Minibinder mutations against an organic solvent tolerance-like domain

The surface this binder covers is made of β-strands and their adjoining loops. It belongs to the target, an organic solvent tolerance-like N-terminal domain-containing protein from Robiginitomaculaceae. All structures and binding outcomes here are computed, not measured.

Target sequence: MRTVLRLIAGTCAALAFAGSAHAQFAGAAGGNIELYADDAVSSKGVTTLTGQVDARQDDVRILADKMVIYSKPSSTGGTPSVGTAAGDIERIVATGNFFYITPTQEVRGDKGVYMAVEDTFEVTGNVILTQEDSVVRGTRLIYELGSQKARVISECKGRQCGRQSRVAILIKNTPQAAATSS

Starting binder, 65 residues: QRIYIYIYLRNFKGFNEERARRRFGPNVEVESERDPDGRPRYAFRIEAPRSSGLLALFLALLAAQ

The two are predicted to dock like this:
């Protein structure tokens, strides 16, 4: 008695529901990291970077005049080491000429704050969000990294706000020609 | 899988290379050079396991304390 073998078991459910987000502040799969700054000072769980701070990973770039990294003051680890759990970072504050640049978006403002618990960053002061087809202006932008959604808001209601306190939206229809460097 | 973290400082007053190697351990290379405009430039290269993107950078900076 011979049993017919059916070897059709290649049911590859290639349903990768794990959304691999592009590299951002919390980029998990990014390549090498480059940081430029004039000065760095670390003390008691606070690191201050000053002078043309420029951080890059893959296609993401962050610029500011100053950046302050706050970590938990807990002595959980005691001895710092490279590669130890990054969950000790609580907040990152970037001030002065803030830029967050990706292939699809550019956010600029006076100040940017990353809040690790909420996994959000907030840009305030003369905010401009540039996307493929639009330019949005406001006083505050909240970017949720998990959902990859940005909200541009005004802290002031109605027409009594100053000209730069209101949300303004410009839809771009014509791509600008790239400037040729000399 | 491992990544490199490159940190470039133009002005690092009081930088001590021997202390930096003691604090960062064997996975740190420290190099100094001058920019074309003559300003001091210090470069750090830290080899680290890939745990998180920019957060690994901040862990390296905290380790410099």
């Amino acid at each position: 008695m011979r049993t017919v073998l059916r070897l059709i078991a290649g049911t590859c459910a290639a349903l990768a529901f794990a959304g691999s987000a592009h590299a951002q502040f919390a980029g998990a799969a990014g390549g090498n990291i480059e940081l430029y700054a004039d000065d760095a000072v670390s003390s008691k769980g606070v690191t201050t970077l000053t002078g043309q701070v420029d951080a890059r990973q893959d296609d993401v770039r962050i610029l500011a005049d100053k950046m302050v990294i706050y970590s938990k003051p807990s002595s959980t680890g005691g001895t710092p080491s490279v590669g130890t759990a990054a969950g000790d970072i609580e907040r990152i504050v970037a001030t002065g000429n803030f830029f967050y640049i990706t292939p699809t978006q550019e956010v600029r403002g006076d100040k940017g704050v990353y809040m690790a618990v909420e996994d959000t960053f907030e840009v305030t002061g003369n905010v401009i969000l540039t996307q493929e087809d639009s330019v949005v202006r406001g006083t505050r932008l909240i970017y949720e990294l998990g959902s990859q959604k940005a909200r541009v808001i005004s802290e002031c209601k109605g027409r009594q706000c100053g000209r730069q306190s209101r949300v303004a939206i410009l839809i771009k229809n014509t791509p600008q020609a790239a400037a040729t460097s000399s | 899988q491992r990544i490199y973290i490159y940190i470039y400082l133009r002005n690092f007053k009081g930088f001590n290379e021997e202390r930096a190697r003691r604090r960062f351990g064997p996975n740190v290379e420290v190099e100094s050079e001058r920019d074309p405009d003559g300003r001091p430039r210090y470069a750090f290269r830290i080899e680290a396991p890939r745990s998180s993107g920019l957060l690994a950078l901040f862990l390296a900076l905290l380790a410099a304390q």

Each variant mutates the running best, initially the starting binder, and is compared with it.

1. Problem: Does the variant with L57→A and Q65→L gain or lose predicted affinity? Solution: It gains affinity. In the binder's second helix, A57 keeps touching target L35 but gives up I33. At the binder's tip, L65 lies against target A40 and S42, where glutamine met S42 and S43. The binder shifts, adding a hydrogen bond from its S52 to target Q57 and bringing its L54 against target A55 and R56. The smaller alanine may let the helix settle, though neither mutation is isolated. This becomes the running best.

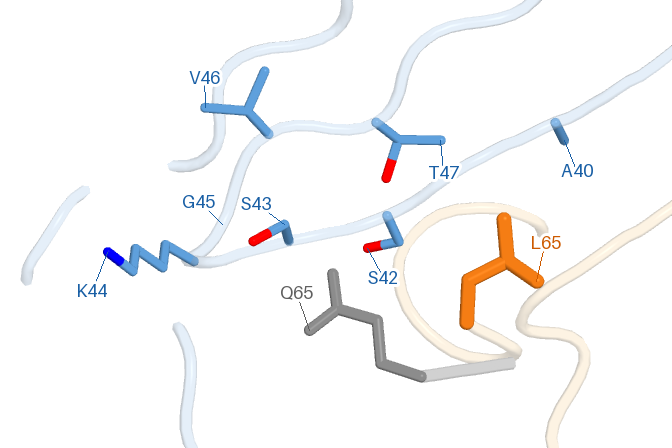
Q65→L near target A40, S42 and S43, with the old side chain gray, the new one orange and target residues blue. These views use one predicted model apiece and draw its polar contacts as dashes; the text goes by what most predictions agree on, which may be fewer bonds.

2. Problem: Which way does predicted affinity move with I3→W, Y6→F and P49→L? Solution: Downward. In the binder's first strand, I3 rested on target G31 and I33, while Y6 touched N32 and E34 and paired with the target backbone. Binder P49, in a loop, had no steady contact. Tryptophan may crowd the strand, but the variant's placement is too uncertain to tell.

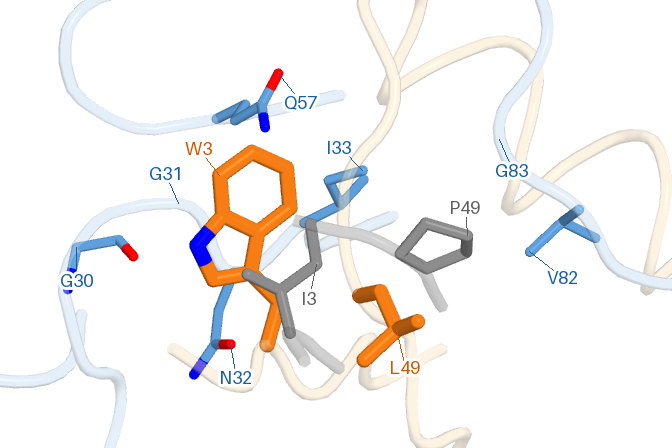
I3→W and P49→L overlaid on the earlier pose, near target G31, I33 and V82.

3. Problem: Could you tell me whether R10→H, F58→A and L62→F raise or lower predicted affinity? Solution: Neither; it stays about the same. Binder loop residue 10 loses its salt bridge to target D38. In the helix, A58 touches only target I33, abandoning the nonpolar patch of L35, L49, M67, I69 and I92, and F62 trades target I69 and I89 for a backbone hydrogen bond to S42. The binder repositions, and new backbone bonds from its N11 and K13 to target A40 may offset these losses. The running best stands.

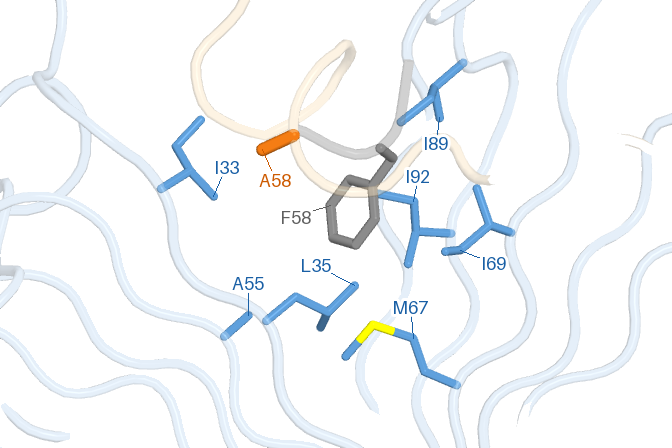
F58→A among target I33, L35, M67, I69 and I92.

4. Problem: Evaluate the effect of I5→G and P49→I on predicted affinity. Solution: It decreases sharply. Binder I5 lay against target I33, while P49 had no regular partner. Glycine removes that nonpolar side chain and tends to loosen strands, a plausible cause, although no reliable complex emerges to confirm it.

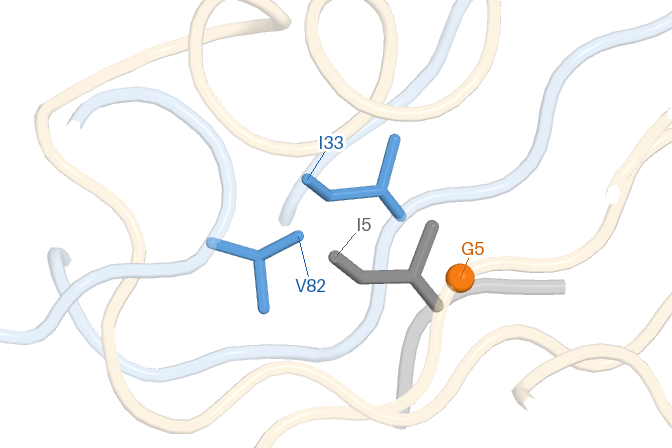
I5→G beside target I33 and V82.

5. Problem: Weaker or stronger in the prediction: the binder with I7→L, A48→V and L59→F? Solution: Weaker. Binder strand residue I7 touched target L35, helix residue L59 met target G87 and I89, and A48 had no lasting contact. Leucine favors strands less than isoleucine does, and phenylalanine adds bulk, but the new arrangement is unresolved and the cause remains open.

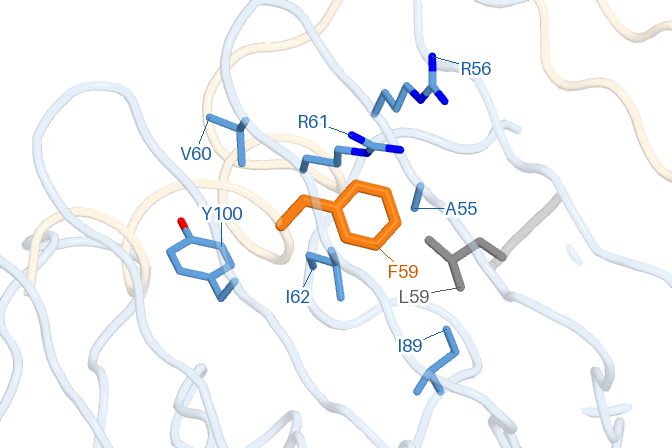
L59→F superimposed on the earlier pose, with target V60, I62 and I89.

6. Problem: Tell me whether the variant with P49→W and A63→N gains or loses predicted affinity. Solution: It loses a great deal. Neither binder residue touched the target consistently, and the variant cannot be placed with confidence, so contacts offer no explanation. Every replacement of P49 so far accompanies a loss, hinting that proline helps shape the binder.

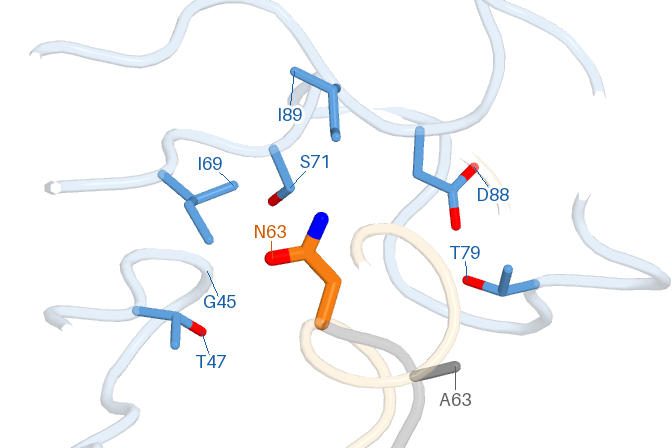
A63→N mapped onto the earlier pose, near target I69, S71 and D88.

7. Problem: In which direction do I7→Y and R10→I move predicted affinity? Solution: Steeply downward. Binder I7 contacted target L35, and R10 formed a salt bridge with target D38. No dependable pose remains. Variant 3 lost that bridge without an overall penalty, so a bulky tyrosine at 7 or a branched side chain in the loop may matter more than charge.

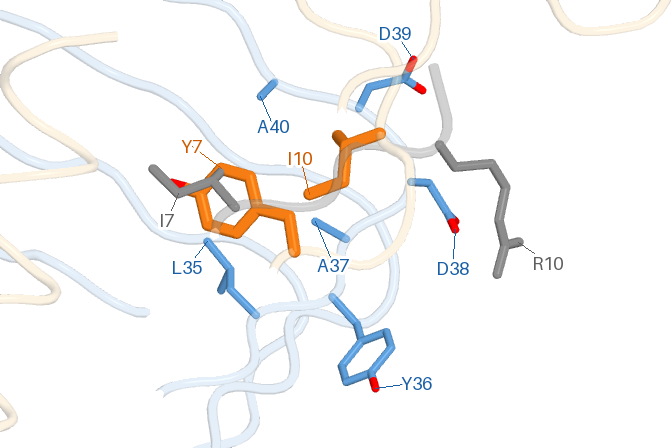
R10→I and I7→Y along target L35 through A40.

8. Problem: Please tell me whether Y4→L and L54→V bring a predicted gain or loss. Solution: A loss. Binder L4 preserves the strand's hydrogen bonds to target N32 and I33. In the helix, the shorter V54 keeps target I62 and finds F25, but loses A55, R56, Q57 and V60. As the binder moves, its S52 also releases target Q57. Reduced reach at 54 is a likely contributor.

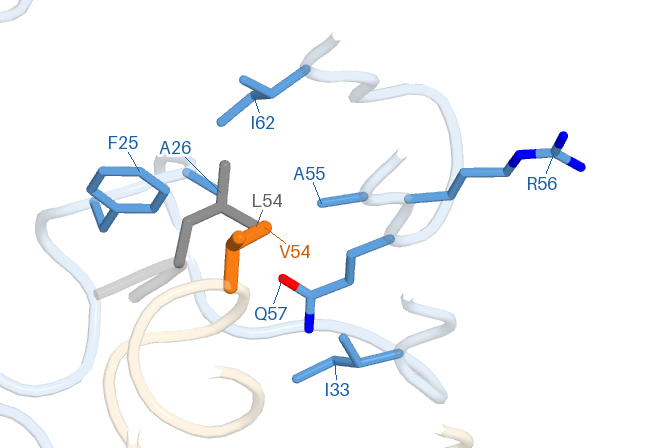
L54→V with target F25, A55, R56, Q57 and I62.

9. Problem: Assess how L9→I, L59→E and L65→Q affect predicted affinity. Solution: It increases greatly. Binder I9 touches target D39 and A40 instead of A37 and A40, and E59 retains contact with target I89. The restored Q65 hydrogen-bonds to the backbone of target S43, K44 and G45, which leucine's side chain cannot do. The binder also shifts, pairing its N11 and K13 with the backbone of target A40 and S42. Longer strand pairing and an anchored tip probably both help. All three mutations enter the running best.

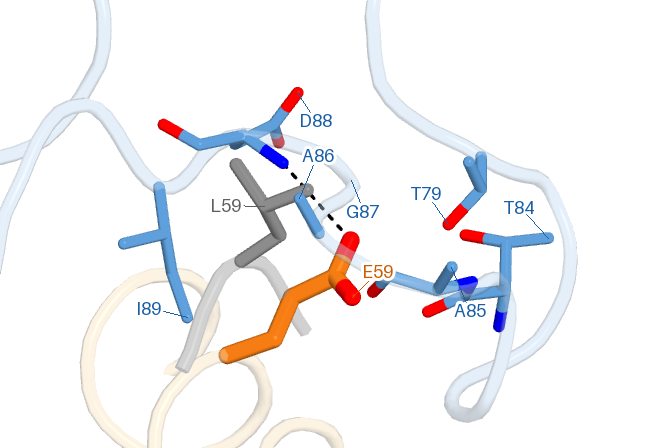
L59→E beside target A86, G87, D88 and I89.

10. Problem: Is the binder with I3→V, E59→D and L61→K predicted to be weaker or stronger? Solution: Much weaker. Binder I3 touched target G30, G31 and I33, and E59 touched I89; both get shorter. Binder helix residue L61 sat against target L35, T47 and L49, a largely nonpolar site where lysine's charge should be costly. With the pose in doubt, this remains an inference.

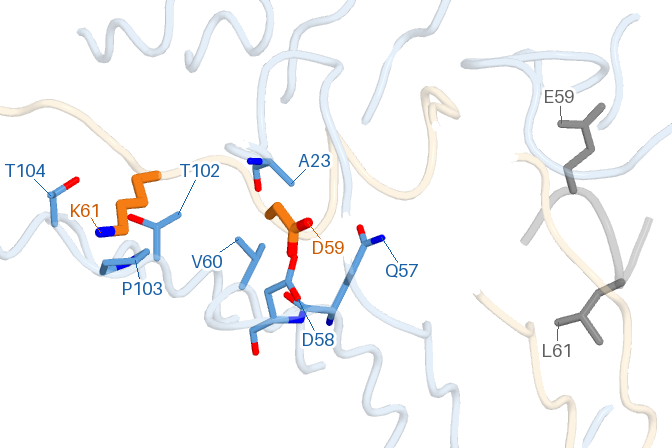
E59→D and L61→K laid over the earlier pose, with target Q57, D58 and V60.

11. Problem: Does the variant with S32→V and A57→Y gain or lose affinity in the model? Solution: It loses heavily, and its position on the target is unclear. Binder S32 had no stable contact, whereas A57 faced target L35. Since shrinking residue 57 accompanied a gain earlier, tyrosine may be too large here.

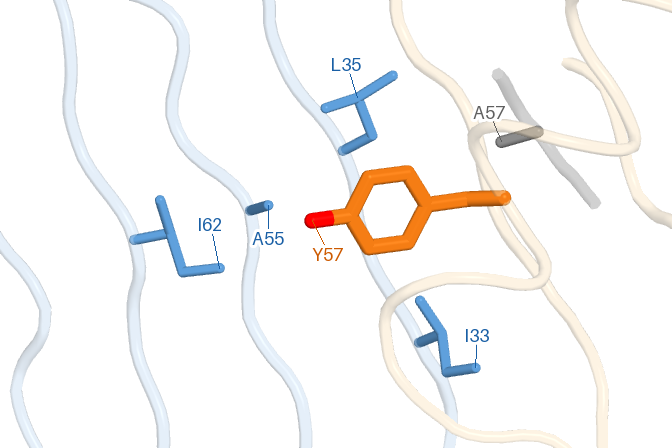
A57→Y among target I33, L35, A55 and I62.

12. Problem: Where does predicted affinity go with Y8→Q, N11→E and A57→Y? Solution: Far downward, with no trustworthy pose. Binder Y8 rested on target Y36, and N11 hydrogen-bonded to target D39, which could repel a glutamate. Tyrosine again replaces the small binder residue facing target L35, so any of the three could be responsible.

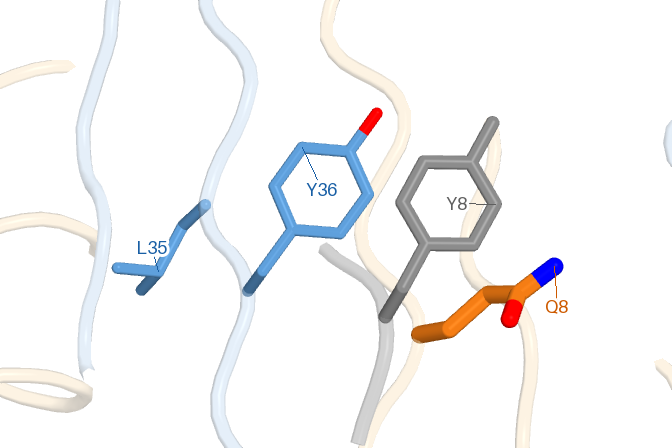
Y8→Q placed on the earlier pose, next to target L35 and Y36.

13. Problem: Would you tell me whether F12→H, K13→L and G53→A gain or lose predicted affinity? Solution: They lose it by a wide margin. In the binder's second strand, F12 touched target A40, and K13 touched V41 while pairing with A40 and S42. Binder G53 only grazed target I33 and Q57. The mutations might disturb the pairing or stiffen the glycine loop, but the structure is too uncertain to decide.

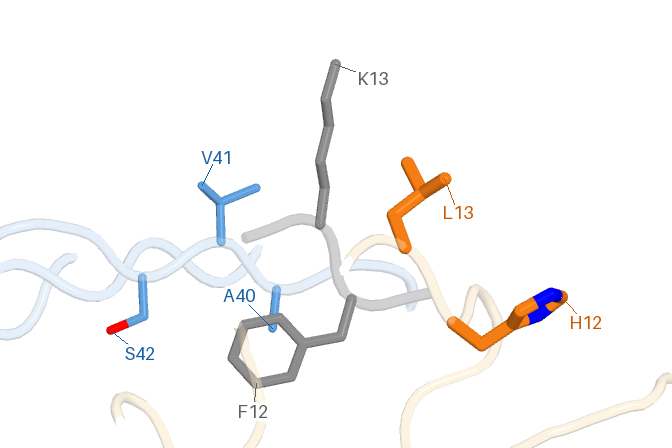
K13→L and F12→H opposite target A40, V41 and S42.

14. Problem: Evaluate the predicted effect of Q1→S, I5→L and E59→S. Solution: Affinity decreases markedly, and the binder's placement is unsettled. Binder Q1 had no persistent contact, I5 met target I33, and E59 met target I89. Both replacements of I5 accompany large losses, as do both shortenings of E59, suggesting that branching at 5 or length at 59 matters.

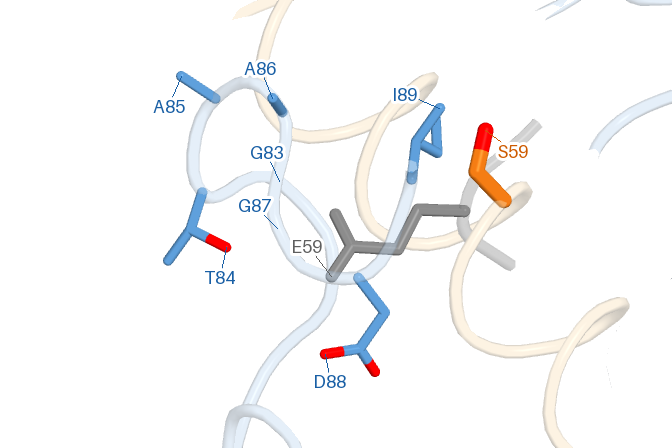
E59→S overlaid on the earlier pose, near target G87, D88 and I89.

15. Problem: Weaker or stronger, as modelled: the binder with L55→F and L62→T? Solution: Weaker. In the binder helix, F55 keeps target Y114 and exchanges I89 for F25 and I92. Binder T62 keeps target I69 and S71 but loses V46, D88 and I89. Both positions thus let go of target I89, and the lost nonpolar packing may explain the decline.

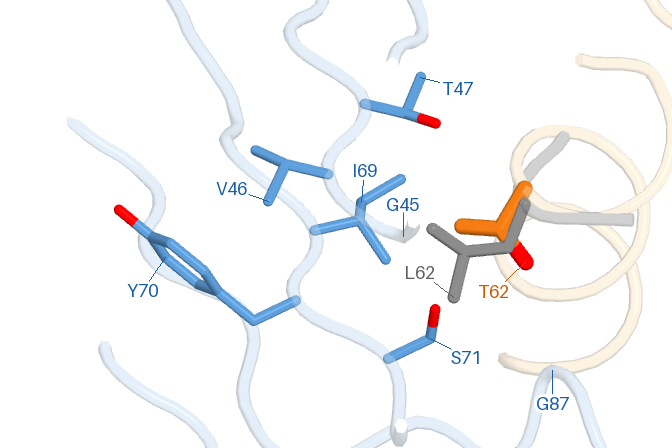
L62→T near target V46, I69 and S71.

16. Problem: Tell me whether the variant with Y8→L and A48→L gains or loses computed affinity. Solution: It loses affinity. Binder L8 retains the backbone pairing and the contact with target Y36, L48 meets target V82 more fully, and binder Y6 adds a contact with target E34. These contacts do not explain the loss, though leucine may stack less well on target Y36 than an aromatic ring does.

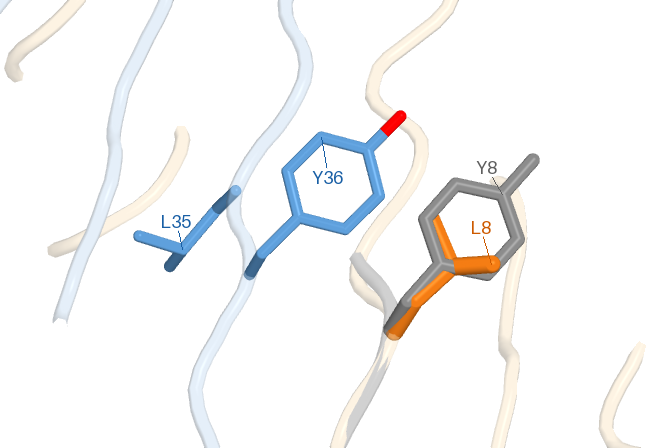
Y8→L beside target L35 and Y36.

17. Problem: Which way do Y6→N and S51→G move predicted affinity? Solution: Upward. Binder N6 loses tyrosine's packing against target N32 but keeps the backbone bonds to target I33 and L35, so the ring appears dispensable. Binder loop residue 51 has no steady contact in either form. The contacts leave the gain unexplained, though glycine might ease the turn into the helix. Both mutations join the running best.

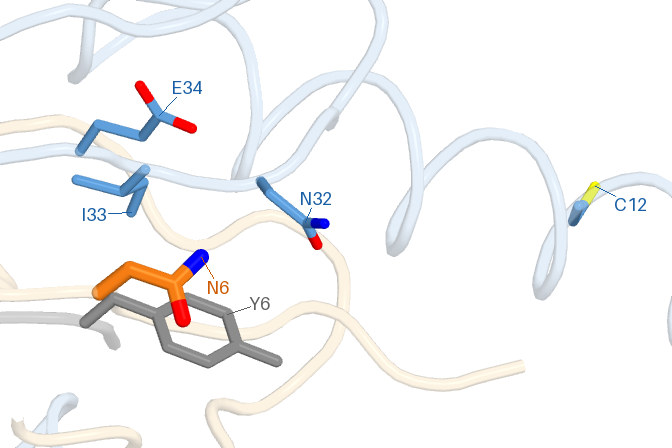
Y6→N near target N32, I33 and E34.

18. Problem: Could you say whether F12→M and L54→I bring a predicted gain or loss? Solution: A loss. Binder M12 only brushes target A40, where phenylalanine packed against it. Binder I54 keeps all of leucine's partners and adds a backbone hydrogen bond to target Q57, while binder F58 gains target A55 and binder L62 loses target G45. Looser packing at 12 may contribute, as may branching at 54, since both valine and isoleucine suit helices less well than leucine.

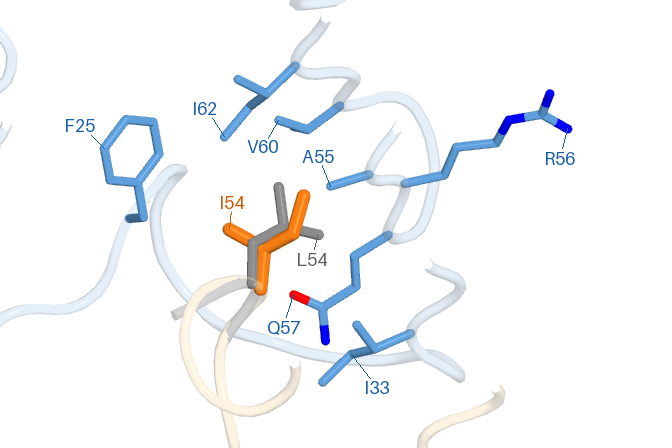
L54→I with target A55, R56, Q57, V60 and I62.

The best design overall is variant 17, which has a confidently modelled interface and is predicted to bind far better than the start. It carries Y6→N, L9→I, S51→G, L57→A and L59→E, with Q65 restored.

Final sequence: QRIYINIYIRNFKGFNEERARRRFGPNVEVESERDPDGRPRYAFRIEAPRGSGLLAAFEALLAAQ

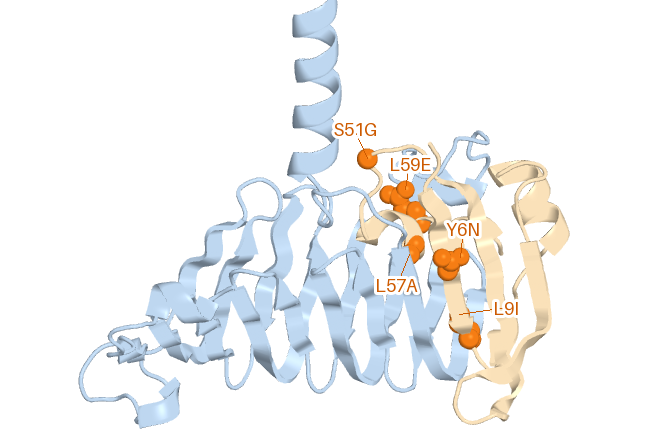
The whole final complex, with the target pale blue, the binder pale orange and side chains that differ from the start as orange spheres.

The predictions favor a binder that pairs its backbone with the target strand from N32 to S42 and lays a helix over the neighboring nonpolar patch. Most mutations came in groups, so individual preferences are tentative. Along the binder strands, they favor isoleucine at 3, 5, 7 and 9 and aromatic rings at 8 and 12, while asparagine suffices at 6. Binder R10 and N11 supply polar partners for target D38 and D39.

In the binder helix, the predictions favor leucine at 54, 55, 61 and 62, a small residue at 57 facing target L35, and glutamate at 59 beside target I89. Binder F58 covers the nonpolar patch, although one rearranged variant holds level without it. Glutamine at 65 bonds to the backbone of target S43 through G45. The changes to avoid are those accompanying predicted losses, notably bulk at 57, charge at 61, branched valine or isoleucine at 54, shorter side chains at 59 or 62, and replacement of I5, I7 or P49.